The starting design was a nanobody (VHH) of 113 residues, modelled against a polymerase beta nucleotidyltransferase domain-containing protein from Candidatus Collierbacteria, possibly just one domain of it. Every structure and binding effect described here was predicted by computation, not measured.

Target sequence: MDARLLSKIKRIIDPIRPRGFKIFMFGSRVRGDNRRYSDIDLGIEGKDRLPIKNHLDLVSAFEDSDLPFKVDIVDFTTVTDKFKLKAKENIIEI

Starting nanobody: QVQLQESGGGLVQAGGSLRLSCAASGNASSRNGYGWYRQAPGKEREFVAAIDFLGITDYADSVKGRFTISRDNAKNTVYLQMNSLKPEDTAVYYCASPSSNYWGQGTQVTVSS

The predicted pose of the binder on its target:
Amino acid sequence: MDARLLSKIKRIIDPIRPRGFKIFMFGSRVRGDNRRYSDIDLGIEGKDRLPIKNHLDLVSAFEDSDLPFKVDIVDFTTVTDKFKLKAKENIIEI
Amino acid sequence: QVQLQESGGGLVQAGGSLRLSCAASGNASSRNGYGWYRQAPGKEREFVAAIDFLGITDYADSVKGRFTISRDNAKNTVYLQMNSLKPEDTAVYYCASPSSNYWGQGTQVTVSS
Repeated sequence: MDARLLSKIKRIIDPIRPRGFKIFMFGSRVRGDNRRYSDIDLGIEGKDRLPIKNHLDLVSAFEDSDLPFKVDIVDFTTVTDKFKLKAKENIIEI
Repeated sequence: QVQLQESGGGLVQAGGSLRLSCAASGNASSRNGYGWYRQAPGKEREFVAAIDFLGITDYADSVKGRFTISRDNAKNTVYLQMNSLKPEDTAVYYCASPSSNYWGQGTQVTVSS
């Protein structure tokens, strides 16, 4: 995992990080089987569903950034238990 | 990937009303949320309103009580009904979704005093 990429992601998130939510990277970039141009998958999980404003603010912040990758932000309260189990096999906390 | 197209802007006198539309296409799911942001010249883009797939809404304090966000899932379209418009509402209005990856051209709203 590129430490410079991780640091840049944290800098984008930190000003708008919602209280009470854990944020983590998952998917191919964490497993190490990604293509060079693969999307960045971020999971976010709290006690309750992520409010829509917080979700939109996070997406918008990445869209406004200079990161050259598409960033998908997935609210883990809205996915199946099977998906959670598989995705959480390998994560990097943000 | 969802593509969003804003429309419905225009020139209106203070106290008037406009309805903005945001047509969603591509991989648009009924489980998407949507929102509106706006940007006036020389200012940062700011949040206006949002609606999730359950119909739960959120509004900026400056528009609460005057603006109403709604959605029509059959048409994959989101609306922003803007009433009691003020010159301070003058801006380019942008539609947004967690599944979108770009800011479009937006739709201009100009409120004359």

Numbering runs sequentially along each chain and follows no antibody scheme. The nanobody sat against a mostly helical stretch of the target, and its framework made much of the contact. Tyr37 lay against target Leu56 and hydrogen-bonded to target Asp57, Arg45 formed a salt bridge with target Asp64, Phe47 rested on target Lys53, and Trp103 covered target Ser60, Glu63 and Asp64. CDR2 met target Arg49, Ile52 and Lys53, while Pro98 of CDR3 sat on target Ile52, His55 and Leu56.

Each mutant was built on and compared with the template, meaning the best design up to that point. All substitutions were in the nanobody.

## Mutant 1

Asp52Asn + Ser100Asp scored far below the template. Asp52 in CDR2 had formed a salt bridge with target Arg49, and Ser100 in CDR3 had grazed target Val59. The mutant could not be placed reliably. Neutralizing the salt bridge or bringing a charge near the valine could each be responsible.

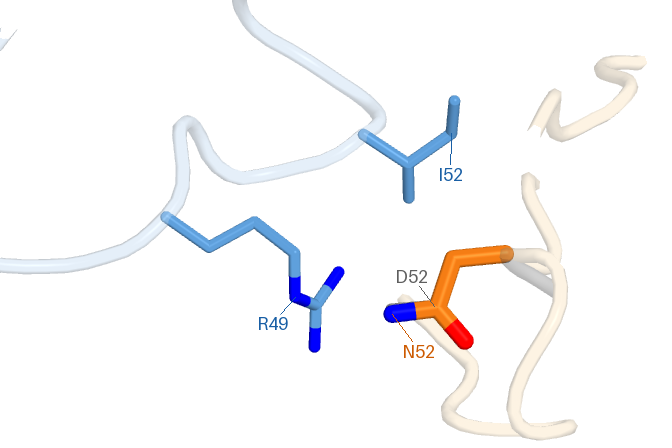
Asp52Asn overlaid on the template's pose near target Arg49 and Ile52, with the old side chain gray, the new one orange and target residues blue. These views use one predicted model apiece and draw its polar contacts as dashes; the description keeps to bonds found in a majority of the models.

## Mutant 2

With Gly35Ala + Leu54Val, the modelled interface deteriorated sharply, leaving no dependable pose. Gly35 in CDR1 had been just within reach of target Leu56, and Leu54 in CDR2 of target Arg49. There may have been no room for a methyl group at position 35.

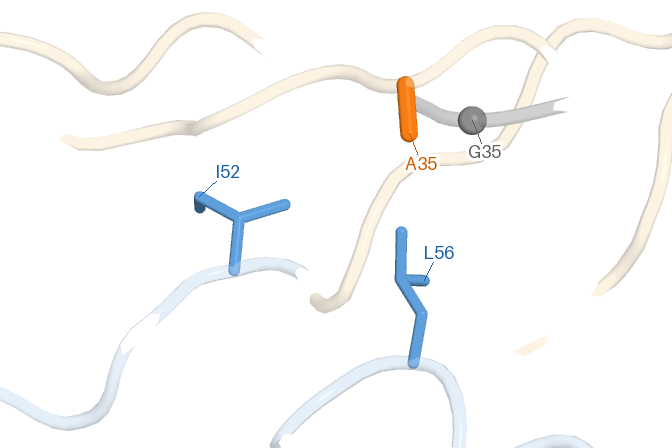
Gly35Ala with target Ile52 and Leu56.

## Mutant 3

Gly35Ala + Ile56Glu also scored far below the template, and its placement was uncertain. Besides repeating the alanine, it put a carboxylate in CDR2 where Ile56 had brushed target Ile52, a hydrophobic neighbor unlikely to welcome a charge.

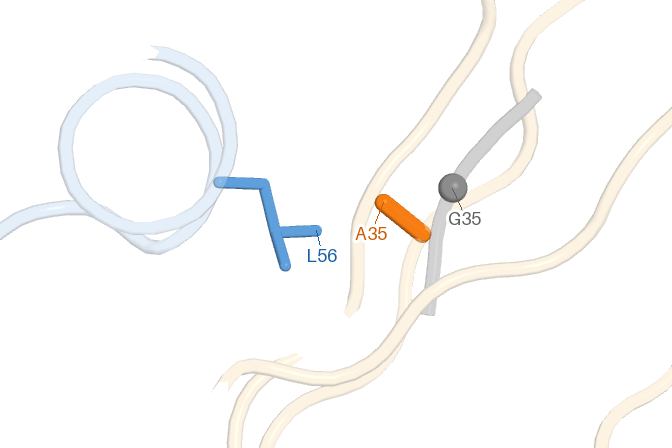
Gly35Ala with target Leu56.

## Mutant 4

Gly35Ala + Ile51His made the modelled interface deteriorate severely. Ile51 in CDR2 had only skimmed target Ile52, and no trustworthy pose emerged. Three mutants sharing Gly35Ala had now fared alike, which suggested a need for glycine there, although the alanine was never tested alone.

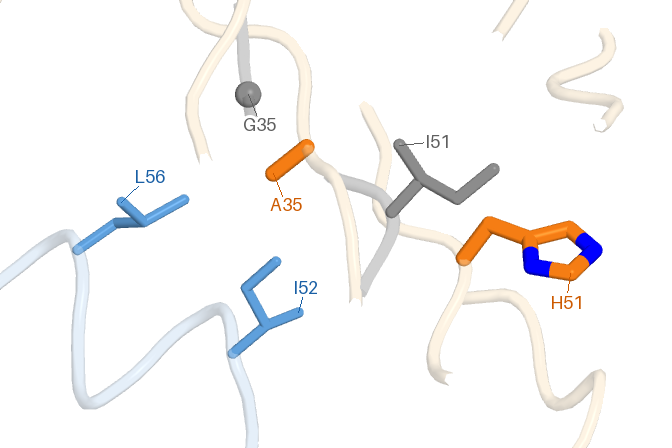
Gly35Ala + Ile51His with target Ile52 and Leu56.

## Mutant 5

Ala50Ile + Asn101His scored well below the template, without a settled pose. Ala50 in CDR2 had fitted against target Ile52, whereas Asn101 in CDR3 had scarcely reached target Glu63. A branched isoleucine may have crowded a spot that alanine already filled.

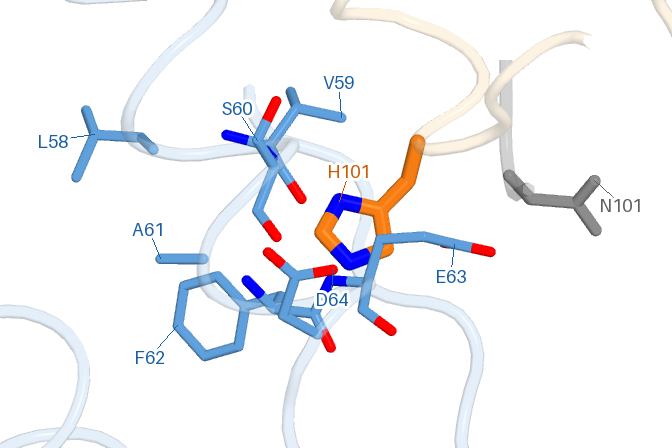
Asn101His overlaid on the template's pose beside target residues Leu58 through Asp64.

## Mutant 6

With Arg31Lys + Asp58Lys, the modelled interface improved, and this mutant became the template. In CDR1, Arg31 had made no lasting contact, but Lys31 hydrogen-bonded to the backbone of target Thr78. In CDR2, Lys58 lay against target Lys53 as Asp58 had, so that contact probably depended more on packing than on opposite charges. The new hydrogen bond is a plausible source of the gain, though neither substitution was isolated.

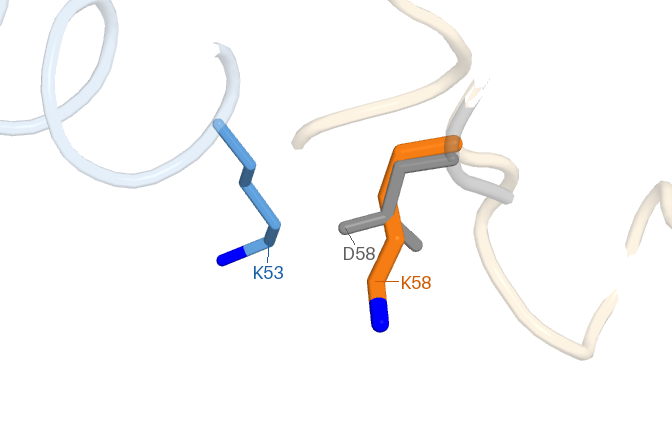
Asp58Lys with target Lys53.

## Mutant 7

Ser97Asp + Pro98Leu, both in CDR3, scored far below the template. Ser97 had lightly touched target Leu56 and Val59, and Pro98 had nestled on target Ile52, His55 and Leu56. No reliable pose remained, perhaps because this largely hydrophobic patch suited neither a charge nor a longer side chain.

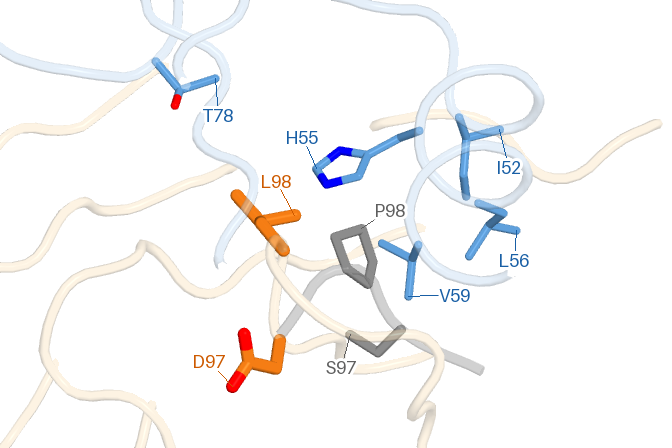
Ser97Asp + Pro98Leu with target Ile52, His55, Leu56, Val59 and Thr78.

## Mutant 8

Phe53Tyr + Ile56Val, both in CDR2, scored above the template and replaced it. Phe53 had rested on target Arg49 and Thr78, while Tyr53 rested on the arginine alone. Val56 kept isoleucine's marginal contacts with target Arg49 and Ile52. Tyrosine is a common partner for arginine, but these contacts do not explain the gain.

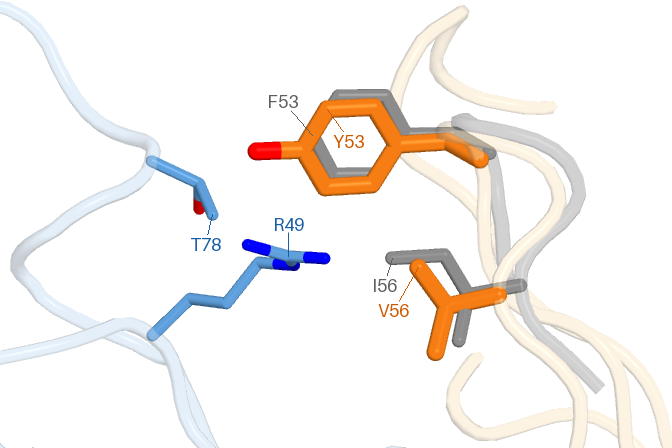
Phe53Tyr + Ile56Val with target Arg49 and Thr78.

## Mutant 9

The modelled interface deteriorated greatly with Val56Asp + Pro98Trp, and the nanobody found no convincing position. Aspartate replaced a hydrophobic side chain at the edge of target Arg49 and Ile52. Tryptophan was possibly too bulky for proline's place on target Ile52, His55 and Leu56.

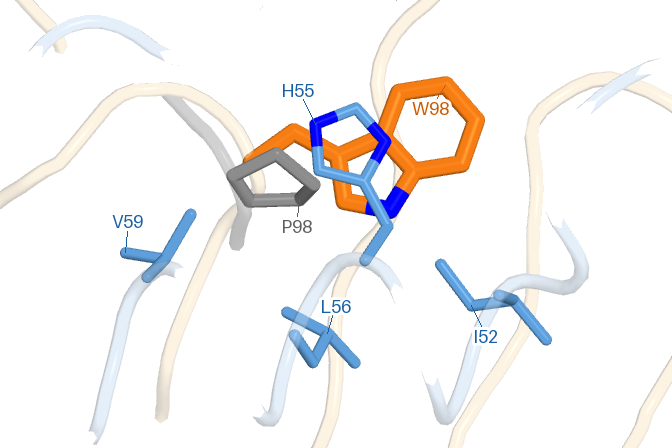
Pro98Trp with target Ile52, His55, Leu56 and Val59.

## Mutant 10

Asn32Asp + Pro98Thr improved the modelled interface and was carried forward as the template. Position 32 in CDR1 made no stable contact before or after. Thr98 kept proline's packing on target His55 and Leu56 but gave up Ile52. Elsewhere, framework Gln1 came to lie against target Lys70, and Lys31 regained its hydrogen bond to target Thr78, which had lapsed in the previous template. A compact threonine may have let the nanobody settle differently, though Asp32 could have contributed indirectly.

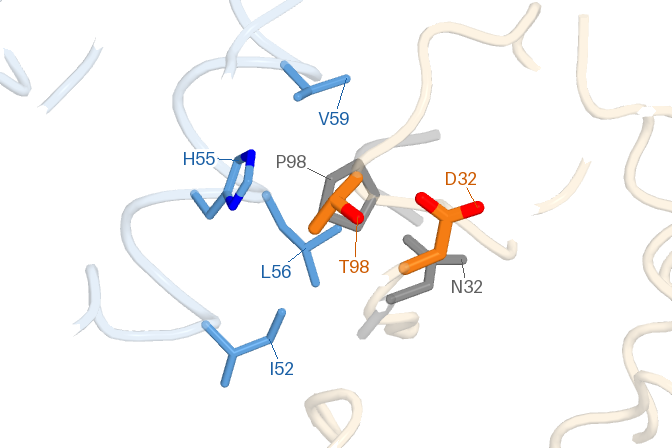
Asn32Asp + Pro98Thr with target Ile52, His55, Leu56 and Val59.

## Mutant 11

Asp52Leu + Tyr53Trp scored far below the template and gave no credible pose. Leucine could not keep Asp52's salt bridge to target Arg49, and tryptophan enlarged the ring that in this template lay on target Arg49 and Thr78. Together with mutant 1, this pointed to a need for the negative charge at position 52.

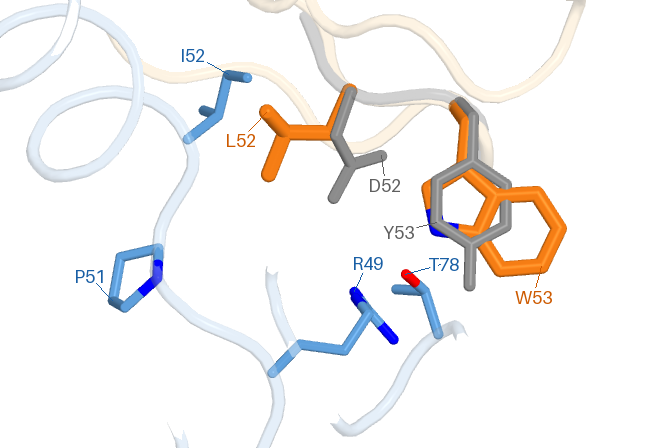
Asp52Leu + Tyr53Trp overlaid on the template's pose near target Arg49, Pro51, Ile52 and Thr78.

## Mutant 12

Under Tyr34Ile + Ile51Tyr, the modelled interface deteriorated. Tyr34 in CDR1 had grazed target Ile52 and Leu56, and Ile34 reached only the leucine. Position 51 stayed in faint contact with target Ile52. Gln1 lost target Lys70 and Lys31 lost its hydrogen bond, so the substituted residues may normally help by supporting the loops.

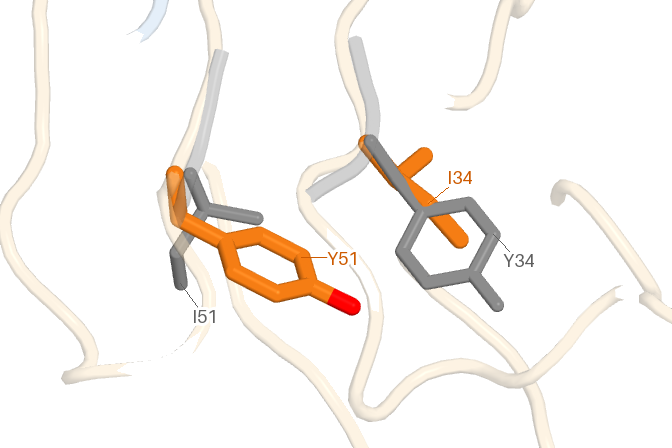
Tyr34Ile + Ile51Tyr, with no target residue near enough to be drawn.

## Mutant 13

Lys31Arg + Thr98Glu scored far below the template. Glu98 formed a salt bridge with target Arg49 and a hydrogen bond with target His55, and its packing shifted from target Leu56 to Ile52. However, Asp52 and Leu54 both lost their hold on that arginine. Arg31 gave up the hydrogen bond to target Thr78 and brought its positive charge close to target Arg49. The new salt bridge apparently came at the expense of the existing one.

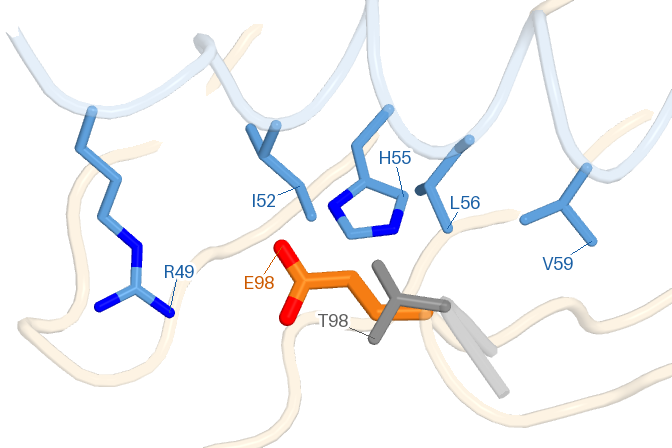
Thr98Glu with target Arg49, Ile52, His55, Leu56 and Val59.

## Mutant 14

Tyr53Arg + Ala96Met caused the modelled interface to deteriorate markedly. Arg53 left target Arg49, as like charges might, and only brushed target Thr78. In CDR3, Met96 packed against target Val59, where alanine had just grazed target Leu56. That gain evidently did not offset the losses, which included the contacts of Gln1, Lys31 and Leu54.

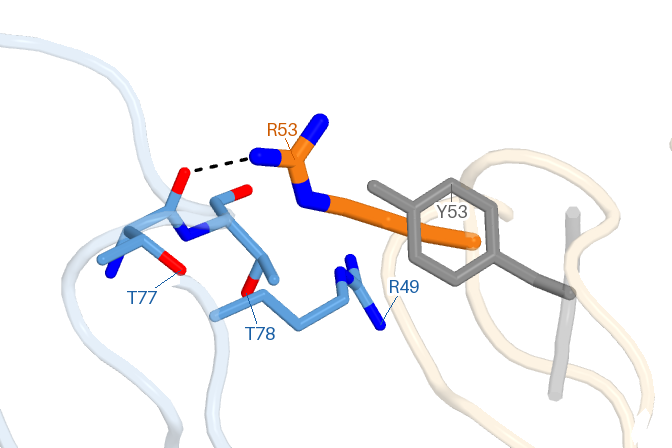
Tyr53Arg with target Arg49, Thr77 and Thr78.

## Mutant 15

Tyr34Leu + Ser99Met scored far below the template. Leu34 kept tyrosine's light contacts with target Ile52 and Leu56, and Met99 in CDR3 just reached target Val59, where serine had made no lasting contact. Gln1 lost target Lys70, but these small changes do not account for so large a drop.

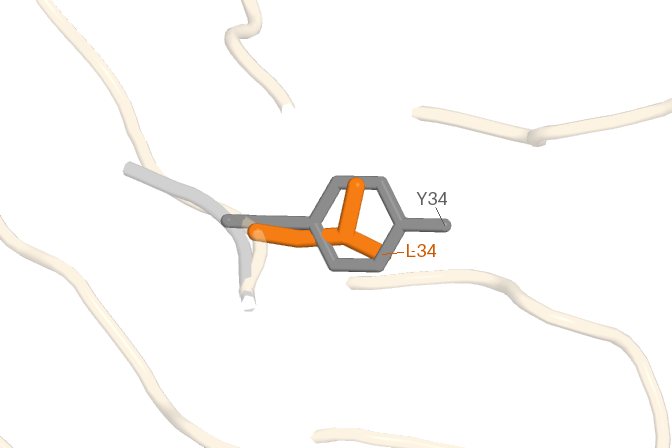
Tyr34Leu, with no target residue near enough to be drawn.

## Mutant 16

With Tyr53Phe + Ser97Pro, the modelled interface deteriorated steeply, and no pose could be trusted. Tyr53 had lain on target Arg49 and Thr78, and Ser97 had skimmed target Leu56 and Val59. Since earlier templates had accommodated Phe53, the likelier cause was proline constraining the CDR3 backbone.

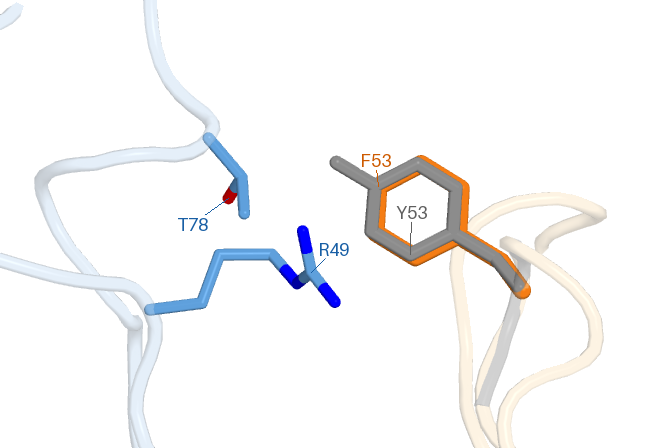
Tyr53Phe overlaid on the template's pose near target Arg49 and Thr78.

## The final design and what the target wants

The best design was mutant 10, carrying Arg31Lys + Asn32Asp + Phe53Tyr + Ile56Val + Asp58Lys + Pro98Thr. It scored far above the start, and its interface was predicted with confidence.

Final nanobody: QVQLQESGGGLVQAGGSLRLSCAASGNASSKDGYGWYRQAPGKEREFVAAIDYLGVTKYADSVKGRFTISRDNAKNTVYLQMNSLKPEDTAVYYCASTSSNYWGQGTQVTVSS

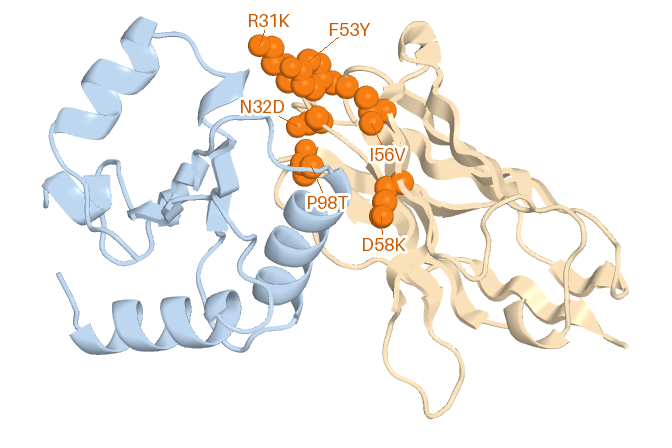
The whole final complex, with the target pale blue, the nanobody pale orange and side chains that differ from the start as orange spheres.

The predictions favored surrounding target Arg49 with an acid at position 52, an aromatic ring at 53 and leucine at 54. On target Ile52, His55 and Leu56, they favored compact side chains, namely Ala50 and Thr98, with Gly35 alongside. At the edges, Lys31 bonded to the backbone of target Thr78, Lys58 lay on target Lys53, and Gln1 met target Lys70. The framework supplied aromatic packing through Tyr37, Phe47 and Trp103, and polar partners for target Asp57 and Asp64 through Tyr37, Arg45 and Trp103. These four residues were never varied.

The predictions disfavored mutants that neutralized Asp52, enlarged positions 35 or 50, put a long or bulky side chain at 98, or placed arginine near target Arg49. The same held for acids at 56 or 97, proline at 97 and replacements of Tyr34 or Ile51. Because substitutions always came in pairs, each of these preferences is an inference, best supported where it recurred with different partners.